User: The target is the SprT-like protein of Lactiplantibacillus plantarum: MTDLELQQLVATISMHDFHRPFQHRAYFNARLRTTGGRYQLASHDIDINPKMLTDFDEATLIGVIKHELCHYHLHLTKRGYRHRDADFKRLLAQVGGSRYAPAPKQATARPYRYIYECQRCGRRYYRKRRMDTRRYTCGRCQGPIKLV

The starting binder is a nanobody: QLQLQESGPGLVKPSETLSLTCTVSGGSISSILYEWGWIRQPPGKGLEWIGHIDYSGSTNYNPSLENRVTISVDTSKNQFSLKLSSVTAADTAVYYCARSPRFSFGDSDLIYRGQGTLVTVSS

Co-folded model of the target and the binder:
Amino acid sequence: MTDLELQQLVATISMHDFHRPFQHRAYFNARLRTTGGRYQLASHDIDINPKMLTDFDEATLIGVIKHELCHYHLHLTKRGYRHRDADFKRLLAQVGGSRYAPAPKQATARPYRYIYECQRCGRRYYRKRRMDTRRYTCGRCQGPIKLV
Amino acid sequence: QLQLQESGPGLVKPSETLSLTCTVSGGSISSILYEWGWIRQPPGKGLEWIGHIDYSGSTNYNPSLENRVTISVDTSKNQFSLKLSSVTAADTAVYYCARSPRFSFGDSDLIYRGQGTLVTVSS
Repeated sequence: MTDLELQQLVATISMHDFHRPFQHRAYFNARLRTTGGRYQLASHDIDINPKMLTDFDEATLIGVIKHELCHYHLHLTKRGYRHRDADFKRLLAQVGGSRYAPAPKQATARPYRYIYECQRCGRRYYRKRRMDTRRYTCGRCQGPIKLV
Repeated sequence: QLQLQESGPGLVKPSETLSLTCTVSGGSISSILYEWGWIRQPPGKGLEWIGHIDYSGSTNYNPSLENRVTISVDTSKNQFSLKLSSVTAADTAVYYCARSPRFSFGDSDLIYRGQGTLVTVSS
């Protein structure tokens, strides 16, 4: 996932779950070590620890984004935006955001055992498990997929 | 476990409207993570993308078909549909409903599709 895709994801969540536009920057920051993300009070930008996706999953990433958007929207509307504030706790629960980011762990690199290739555009997919190639098509060009 | 099930008439007369429904189970059509669409395969030919619709109702259609295609959602039934107007024999194909990711999570952007349903356009 690129910074542009993260920006689009944060904007989508903001409109869908908060009913308000996100008007600042969202980006990954690999220098974040122990936190899952930050809302920056001065710039109103949100930065996300990329390990929330690489070490966990999309649900973890979305939960962290919702958490930071609670700070963002409450701060900009001059409501209680700190973790202890009732407004924050209520909004976090309402949108299904994460109270705590999971601690980043050493990535357990699982070896990919299977390589699949699109027969139309040549895009490769690395999988840990076999997939039914009759039920999947290439996400880039919709061509058929074959085990290499 | 995600399942996509196509339903609708297998035979459509020329000049009429082809109408198909996809029922989604094991997932939500309202998810911001996915787009829901239609793909077809004419006999002896490759797959052709028809179009898709997202959670907000925003549609994107194949330019070669866009004046004849309508894709819509029914969130109460967790279903989405295809209407293709003014059909001819060239529209005879296996029609698949499909789920496409909106975002690249890790290394997967694979499109998941249903079993497909044959629609024949004939008098």

Where do they meet?

Expert: Mostly along the binder's CDR3 loop. Its Phe103 and Phe105 lie against target helices around Leu9, helped by Ile32 of CDR1, while binder residues 109 to 113 meet a strand region around target Tyr125 and Thr137. Numbering is sequential along each chain and follows no antibody scheme. All structures and outcomes here are computed predictions, untested by experiment.

User: Does Ile111Thr make this binder stickier to the target?

Expert: Yes, it is predicted to be stickier, and becomes the current lead. This CDR3 position keeps its backbone hydrogen bond to target Thr137. The smaller, polar threonine gives up target Gly139 but rests against Thr137 and hydrogen-bonds to Gln142. Nearby, binder Asp107 engages target Tyr126.

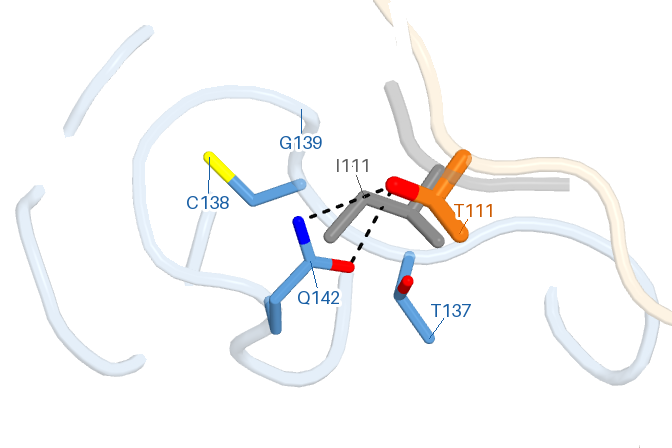
Ile111Thr beside target Thr137, Gly139 and Gln142, with the old side chain gray, the new one orange and target residues blue. The close-ups each come from a single predicted structure, whose polar contacts are dashed; the discussion ignores those that don't recur across predictions.

User: True or false: compared with the current lead, Ile32Val changes binding very little.

Expert: False; predicted binding deteriorates sharply. Isoleucine lies against Thr12, Ile13 and His16 on a target helix. Valine is only a carbon smaller, yet the mutant has no reliable placement, suggesting that the extra nonpolar reach matters.

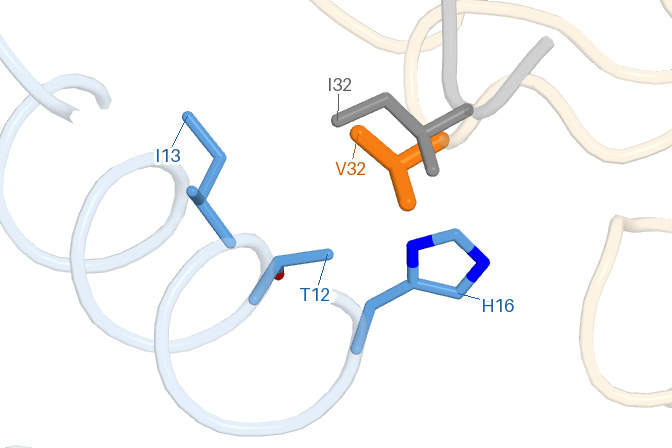
Ile32Val with target Thr12, Ile13 and His16.

User: Does Glu35Tyr + Phe105Leu do anything to binding at all?

Expert: Not really; the pair is predicted to be neutral and is not kept. Position 35, in CDR1, has no stable target contact either way. Leu105 retains phenylalanine's contacts with target Met1, Leu53 and Glu58 but misses Leu9. Leucine may be a passable substitute, although the accompanying change could mask a cost.

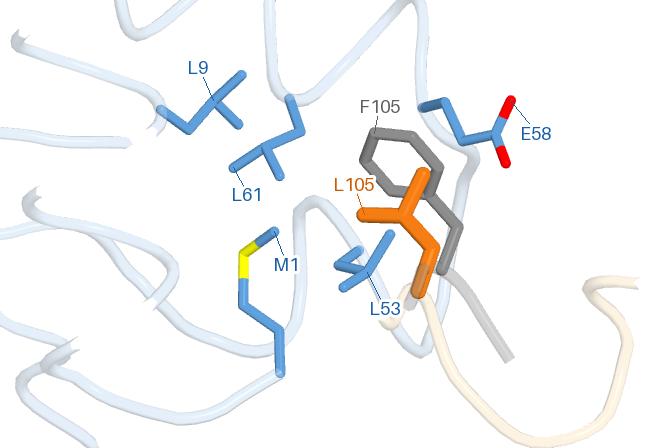
Phe105Leu with target Met1, Leu9, Leu53 and Glu58.

User: Can you tell me whether Phe105His damages the interface?

Expert: Yes, binding is expected to suffer badly, and no dependable bound structure emerges. Histidine keeps a ring, but a smaller, polar one that probably suits target Met1, Leu9 and Leu53 poorly.

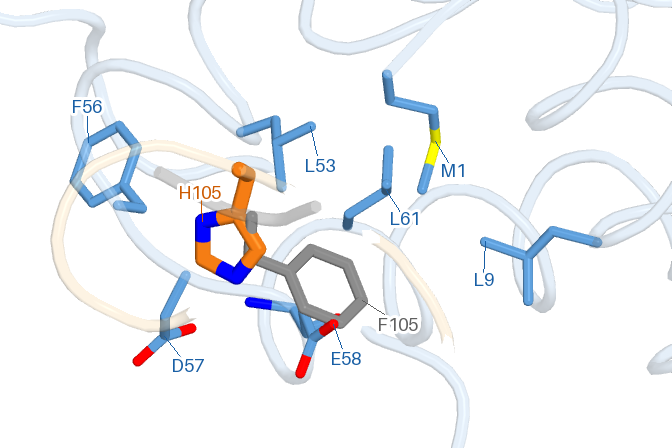
Phe105His with target Met1, Leu9, Leu53 and Glu58.

User: Does the Phe105Val mutant hold on to the target more tightly?

Expert: Seemingly not; its modelled grip loosens, and its position on the target is uncertain. Valine is nonpolar, but presumably too short to span the patch that phenylalanine covers.

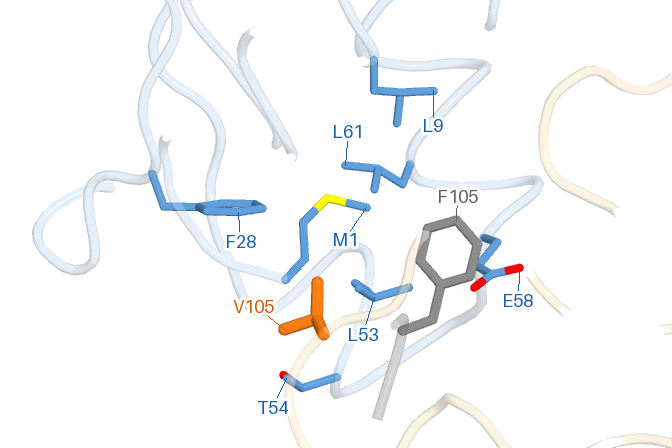
Phe105Val with target Met1, Leu9, Leu53 and Leu61.

User: Does Tyr112His make the binder stickier?

Expert: No, it is predicted to be less sticky. This CDR3 tyrosine lies against target Arg135 and Tyr136 and hydrogen-bonds to the arginine. Histidine keeps only Tyr136, and binder Phe103 also loses target Gln8. These losses may together outweigh new framework contacts.

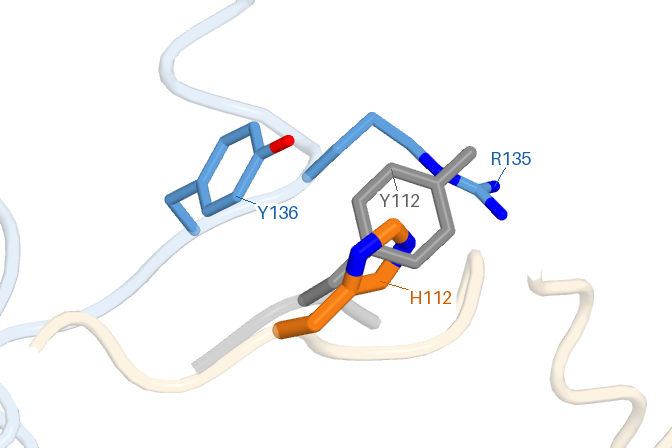
Tyr112His with target Arg135 and Tyr136.

User: True or false: Glu35Tyr + Asp54Tyr changes binding very little.

Expert: False; computed binding improves, and both changes join the current lead. Neither acid had a steady target contact. Tyr35 has none either, and Tyr54, in CDR2, only grazes target Thr12. Framework residues Ile39 and Leu47 gain contacts with target Gln142 and Arg120, while binder Tyr55 leaves the helix. The contacts do not clearly explain the gain, and neither change can take sole credit.

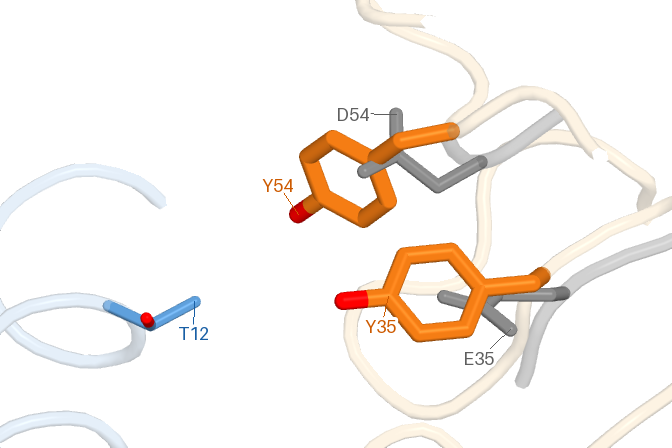
Glu35Tyr + Asp54Tyr with target Thr12.

User: Does Phe105Gly + Asp107Ala do anything to binding?

Expert: Yes, it greatly weakens predicted binding, leaving no trustworthy arrangement of the complex. Glycine removes the ring from the target's nonpolar patch. Alanine removes the carboxylate from a residue that hydrogen-bonded to the backbone of target Tyr126. Either loss could be responsible, or both.

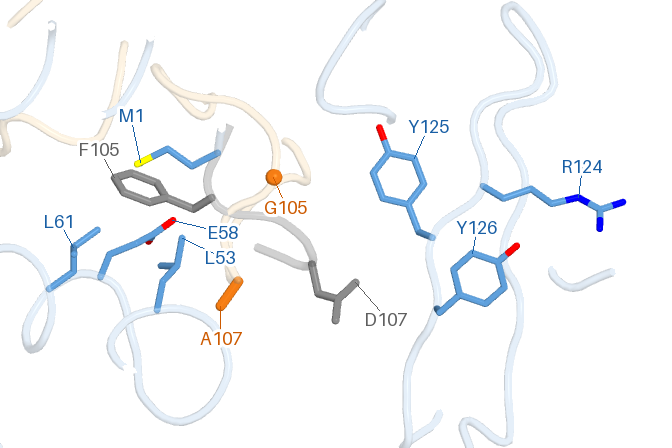
Phe105Gly + Asp107Ala with target Met1, Leu53, Tyr125 and Tyr126.

User: Would Ser108Lys + Tyr112Glu damage the interface?

Expert: No, binding is expected to hold about level, so the current lead stays. In CDR3, Ser108 only brushes target Glu58 and Arg127, and lysine finds no lasting partner. Glu112 keeps target Tyr136 but loses Arg135, despite their opposite charges. Gains elsewhere, including a hydrogen bond from binder Tyr55 to target His16, may compensate.

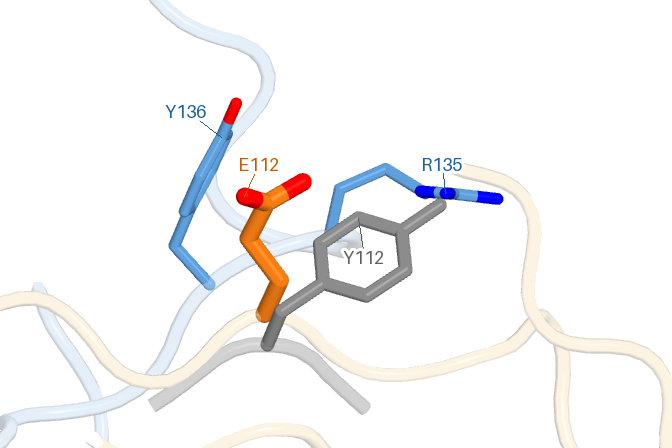
Tyr112Glu with target Arg135 and Tyr136.

User: Does the Phe105Lys mutant hold on more tightly?

Expert: Seemingly not; its predicted grip loosens drastically, and it cannot be placed with confidence. Target Glu58 might look like a partner for lysine, but phenylalanine's other neighbours are target Met1, Leu9, Leu53 and Leu61. Burying a charge among them is probably costly.

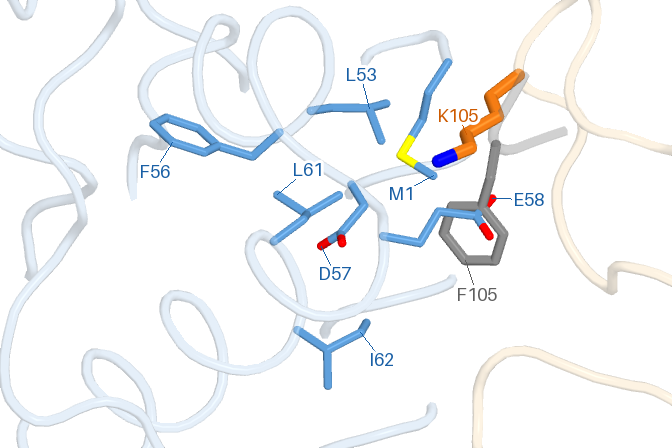
Phe105Lys with target Met1, Leu53, Glu58 and Leu61.

User: Does Tyr112Val make the binder stickier?

Expert: Yes, stickier in the prediction, and the change is carried forward. Valine touches target Arg135 and Tyr136 as tyrosine did, and the backbone of binder Leu2 gains a hydrogen bond to Arg135. A compact nonpolar side chain may supply enough packing while letting the binder's N-terminus approach.

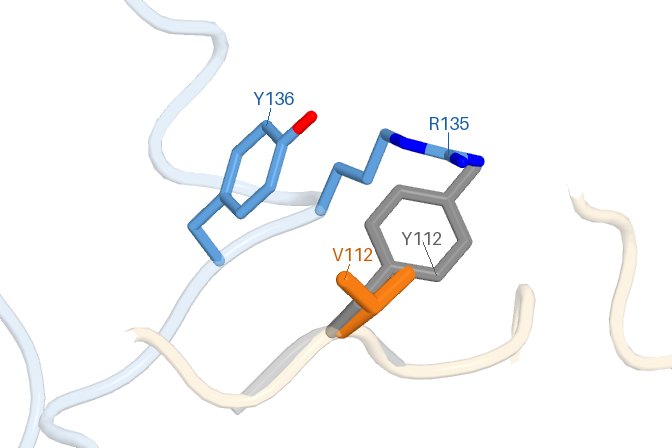
Tyr112Val with target Arg135 and Tyr136.

User: True or false: Ile32Asn + Asp107Met makes little difference to binding.

Expert: False; modelled binding deteriorates severely, with no convincing bound position. Asparagine puts a polar amide where isoleucine met target Thr12 and His16, and methionine cannot reproduce aspartate's hydrogen bonding to the backbone of target Tyr126. Their effects cannot be separated here.

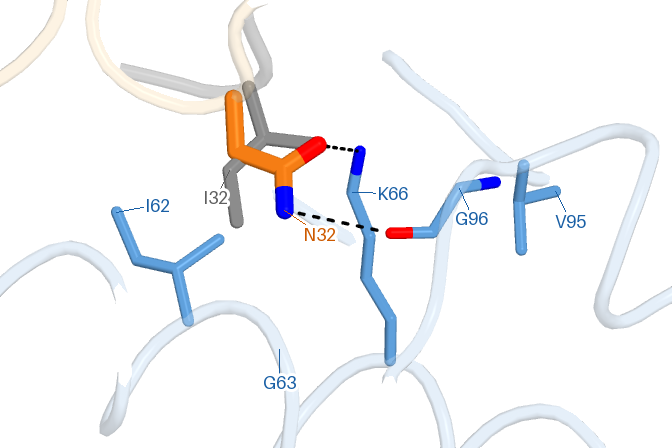
Ile32Asn, with the old binder laid onto the new pose, near target Ile62, Lys66 and Val95.

User: Does Phe103Tyr do anything at all?

Expert: Yes, it weakens predicted binding a great deal. Phenylalanine sits against Gln8 and Leu9 on a target helix. The added hydroxyl may crowd that spot or be buried without a partner, but the mutant yields no reliable structure to settle this.

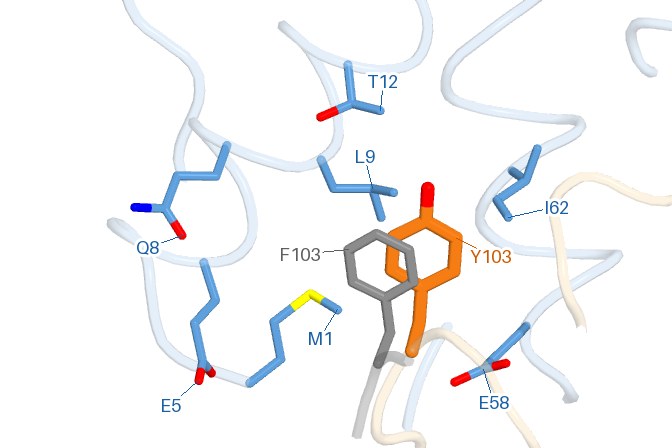
Phe103Tyr with target Glu5, Gln8, Leu9 and Thr12.

User: Can you tell me whether Thr111Ala damages the interface?

Expert: No, it is expected to benefit binding, and this mutant becomes the current lead. Alanine loses threonine's packing against target Thr137 and Gln142 and its hydrogen bond to Gln142, keeping only the backbone bond to Thr137. The contacts alone do not explain the gain. Since isoleucine, threonine and alanine do progressively better, small size may matter more than side-chain bonding here.

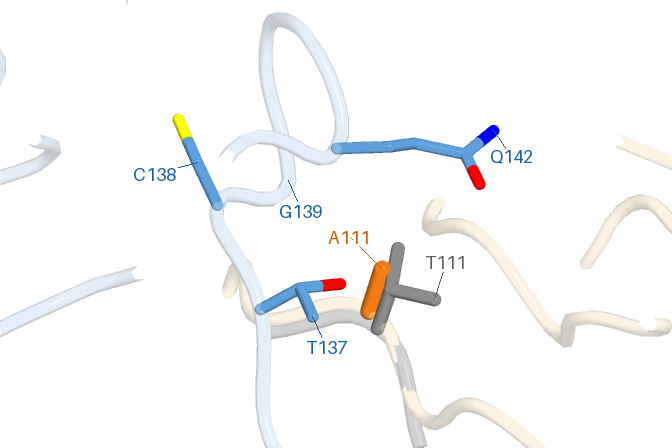
Thr111Ala with target Thr137, Gly139 and Gln142.

User: Does the Asp107Pro mutant hold on more tightly?

Expert: Seemingly not; its computed grip loosens. In the current lead, aspartate forms a salt bridge with target Arg110 and hydrogen bonds with Tyr126 and Arg127. Proline, uncharged and rigid, merely skims the surface around target Tyr125 and Tyr126. Binder Gly106 and Ser108 also lose hydrogen bonds, suggesting a disturbed loop.

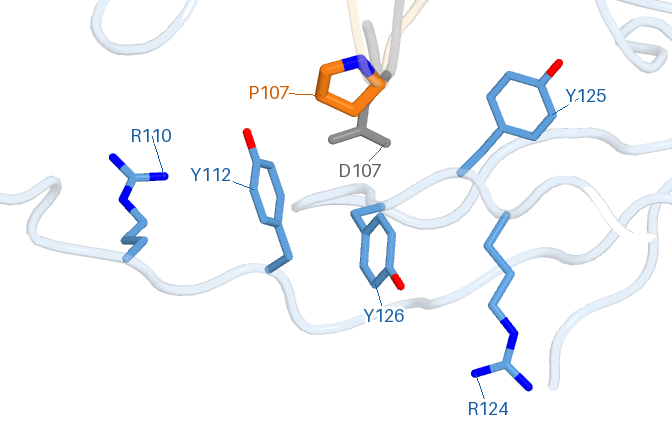
Asp107Pro with target Arg110, Tyr112, Tyr125 and Tyr126.

User: Does Asp107Glu make the binder stickier?

Expert: No, it is modelled as less sticky. Glutamate preserves the charge and the contacts with target Tyr126, but loses the Arg110 salt bridge and the Arg127 hydrogen bond. Its extra carbon probably puts the carboxylate out of register.

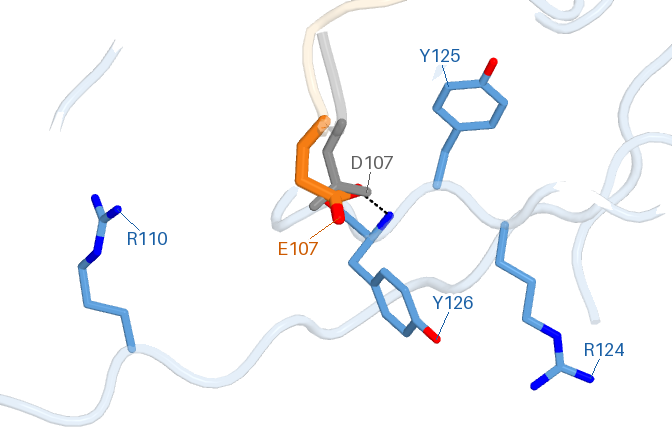
Asp107Glu with target Arg110, Tyr125 and Tyr126.

User: True or false: Leu110Tyr changes binding very little.

Expert: False; predicted binding deteriorates greatly. This CDR3 leucine nestles among target Tyr125, Arg127, Met131 and Tyr136, whereas tyrosine keeps only Met131 and Tyr136. Binder Ser104 also loses hydrogen bonds to target Met1 and Glu5, so the larger ring may displace much of the loop.

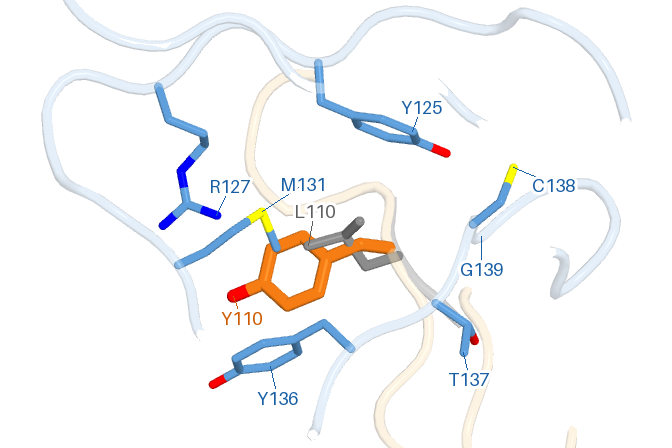
Leu110Tyr with target Tyr125, Arg127, Met131 and Tyr136.

User: Does Phe105Ile do anything to binding?

Expert: Yes, it is predicted to weaken it severely. Isoleucine keeps target Met1, Leu53 and Glu58 but loses Leu9 and Leu61. Leucine touched the same residues and was tolerated alongside Glu35Tyr in an earlier lead, so those contacts cannot explain the difference. Branching next to the backbone, which isoleucine shares with valine, may fit this loop poorly.

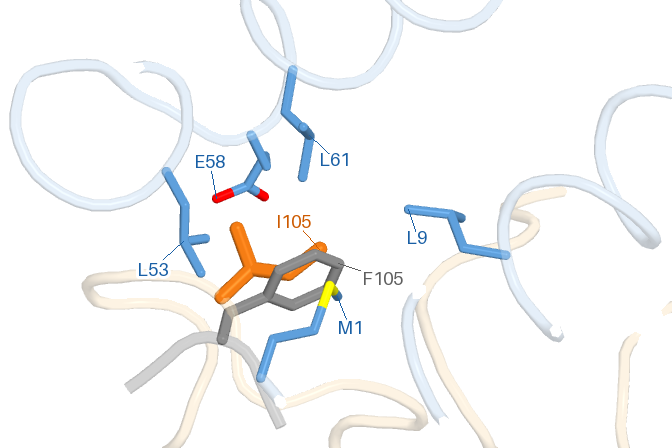
Phe105Ile with target Met1, Leu9, Leu53, Glu58 and Leu61.

User: Which design comes out best overall?

Expert: The one carrying Glu35Tyr + Asp54Tyr + Ile111Ala + Tyr112Val, predicted to bind far better than the starting nanobody: QLQLQESGPGLVKPSETLSLTCTVSGGSISSILYYWGWIRQPPGKGLEWIGHIYYSGSTNYNPSLENRVTISVDTSKNQFSLKLSSVTAADTAVYYCARSPRFSFGDSDLAVRGQGTLVTVSS

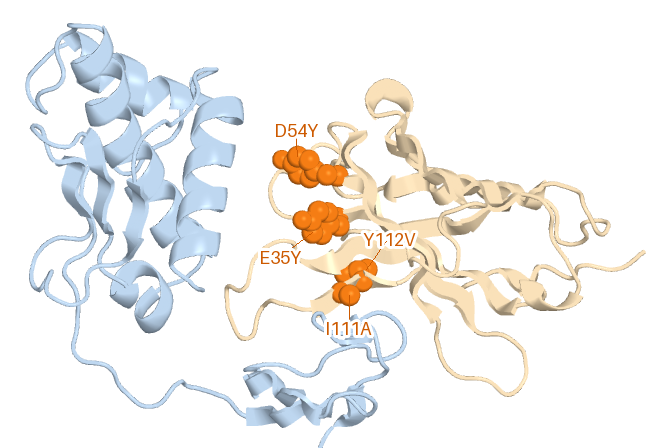
The whole final complex, with the target pale blue, the binder pale orange and side chains that differ from the start as orange spheres.

User: What does this target want from a binder?

Expert: The predictions favor a CDR3 that bridges the target's helices and strands. Against the helices, they favor closely fitted nonpolar side chains: binder Phe103 and Phe105, supported by Ile32 from CDR1. Against the strands, they favor the short acid Asp107, the aliphatic Leu110, and backbone hydrogen bonds from binder positions 111 and 113 to target Thr137 and Arg135. Compact side chains do best along that backbone pairing, with alanine at 111 and valine at 112. Tyrosines at binder positions 35 and 54 help as a pair, for unclear reasons.

In the binder, the predictions argue against shortening Ile32, adding a hydroxyl to Phe103, lengthening or rigidifying Asp107, and putting tyrosine at 110 or histidine at 112. At 105, they disfavor polar, charged or beta-branched residues. Even conservative changes can be costly at the anchoring positions, where shape appears to matter as much as chemical class.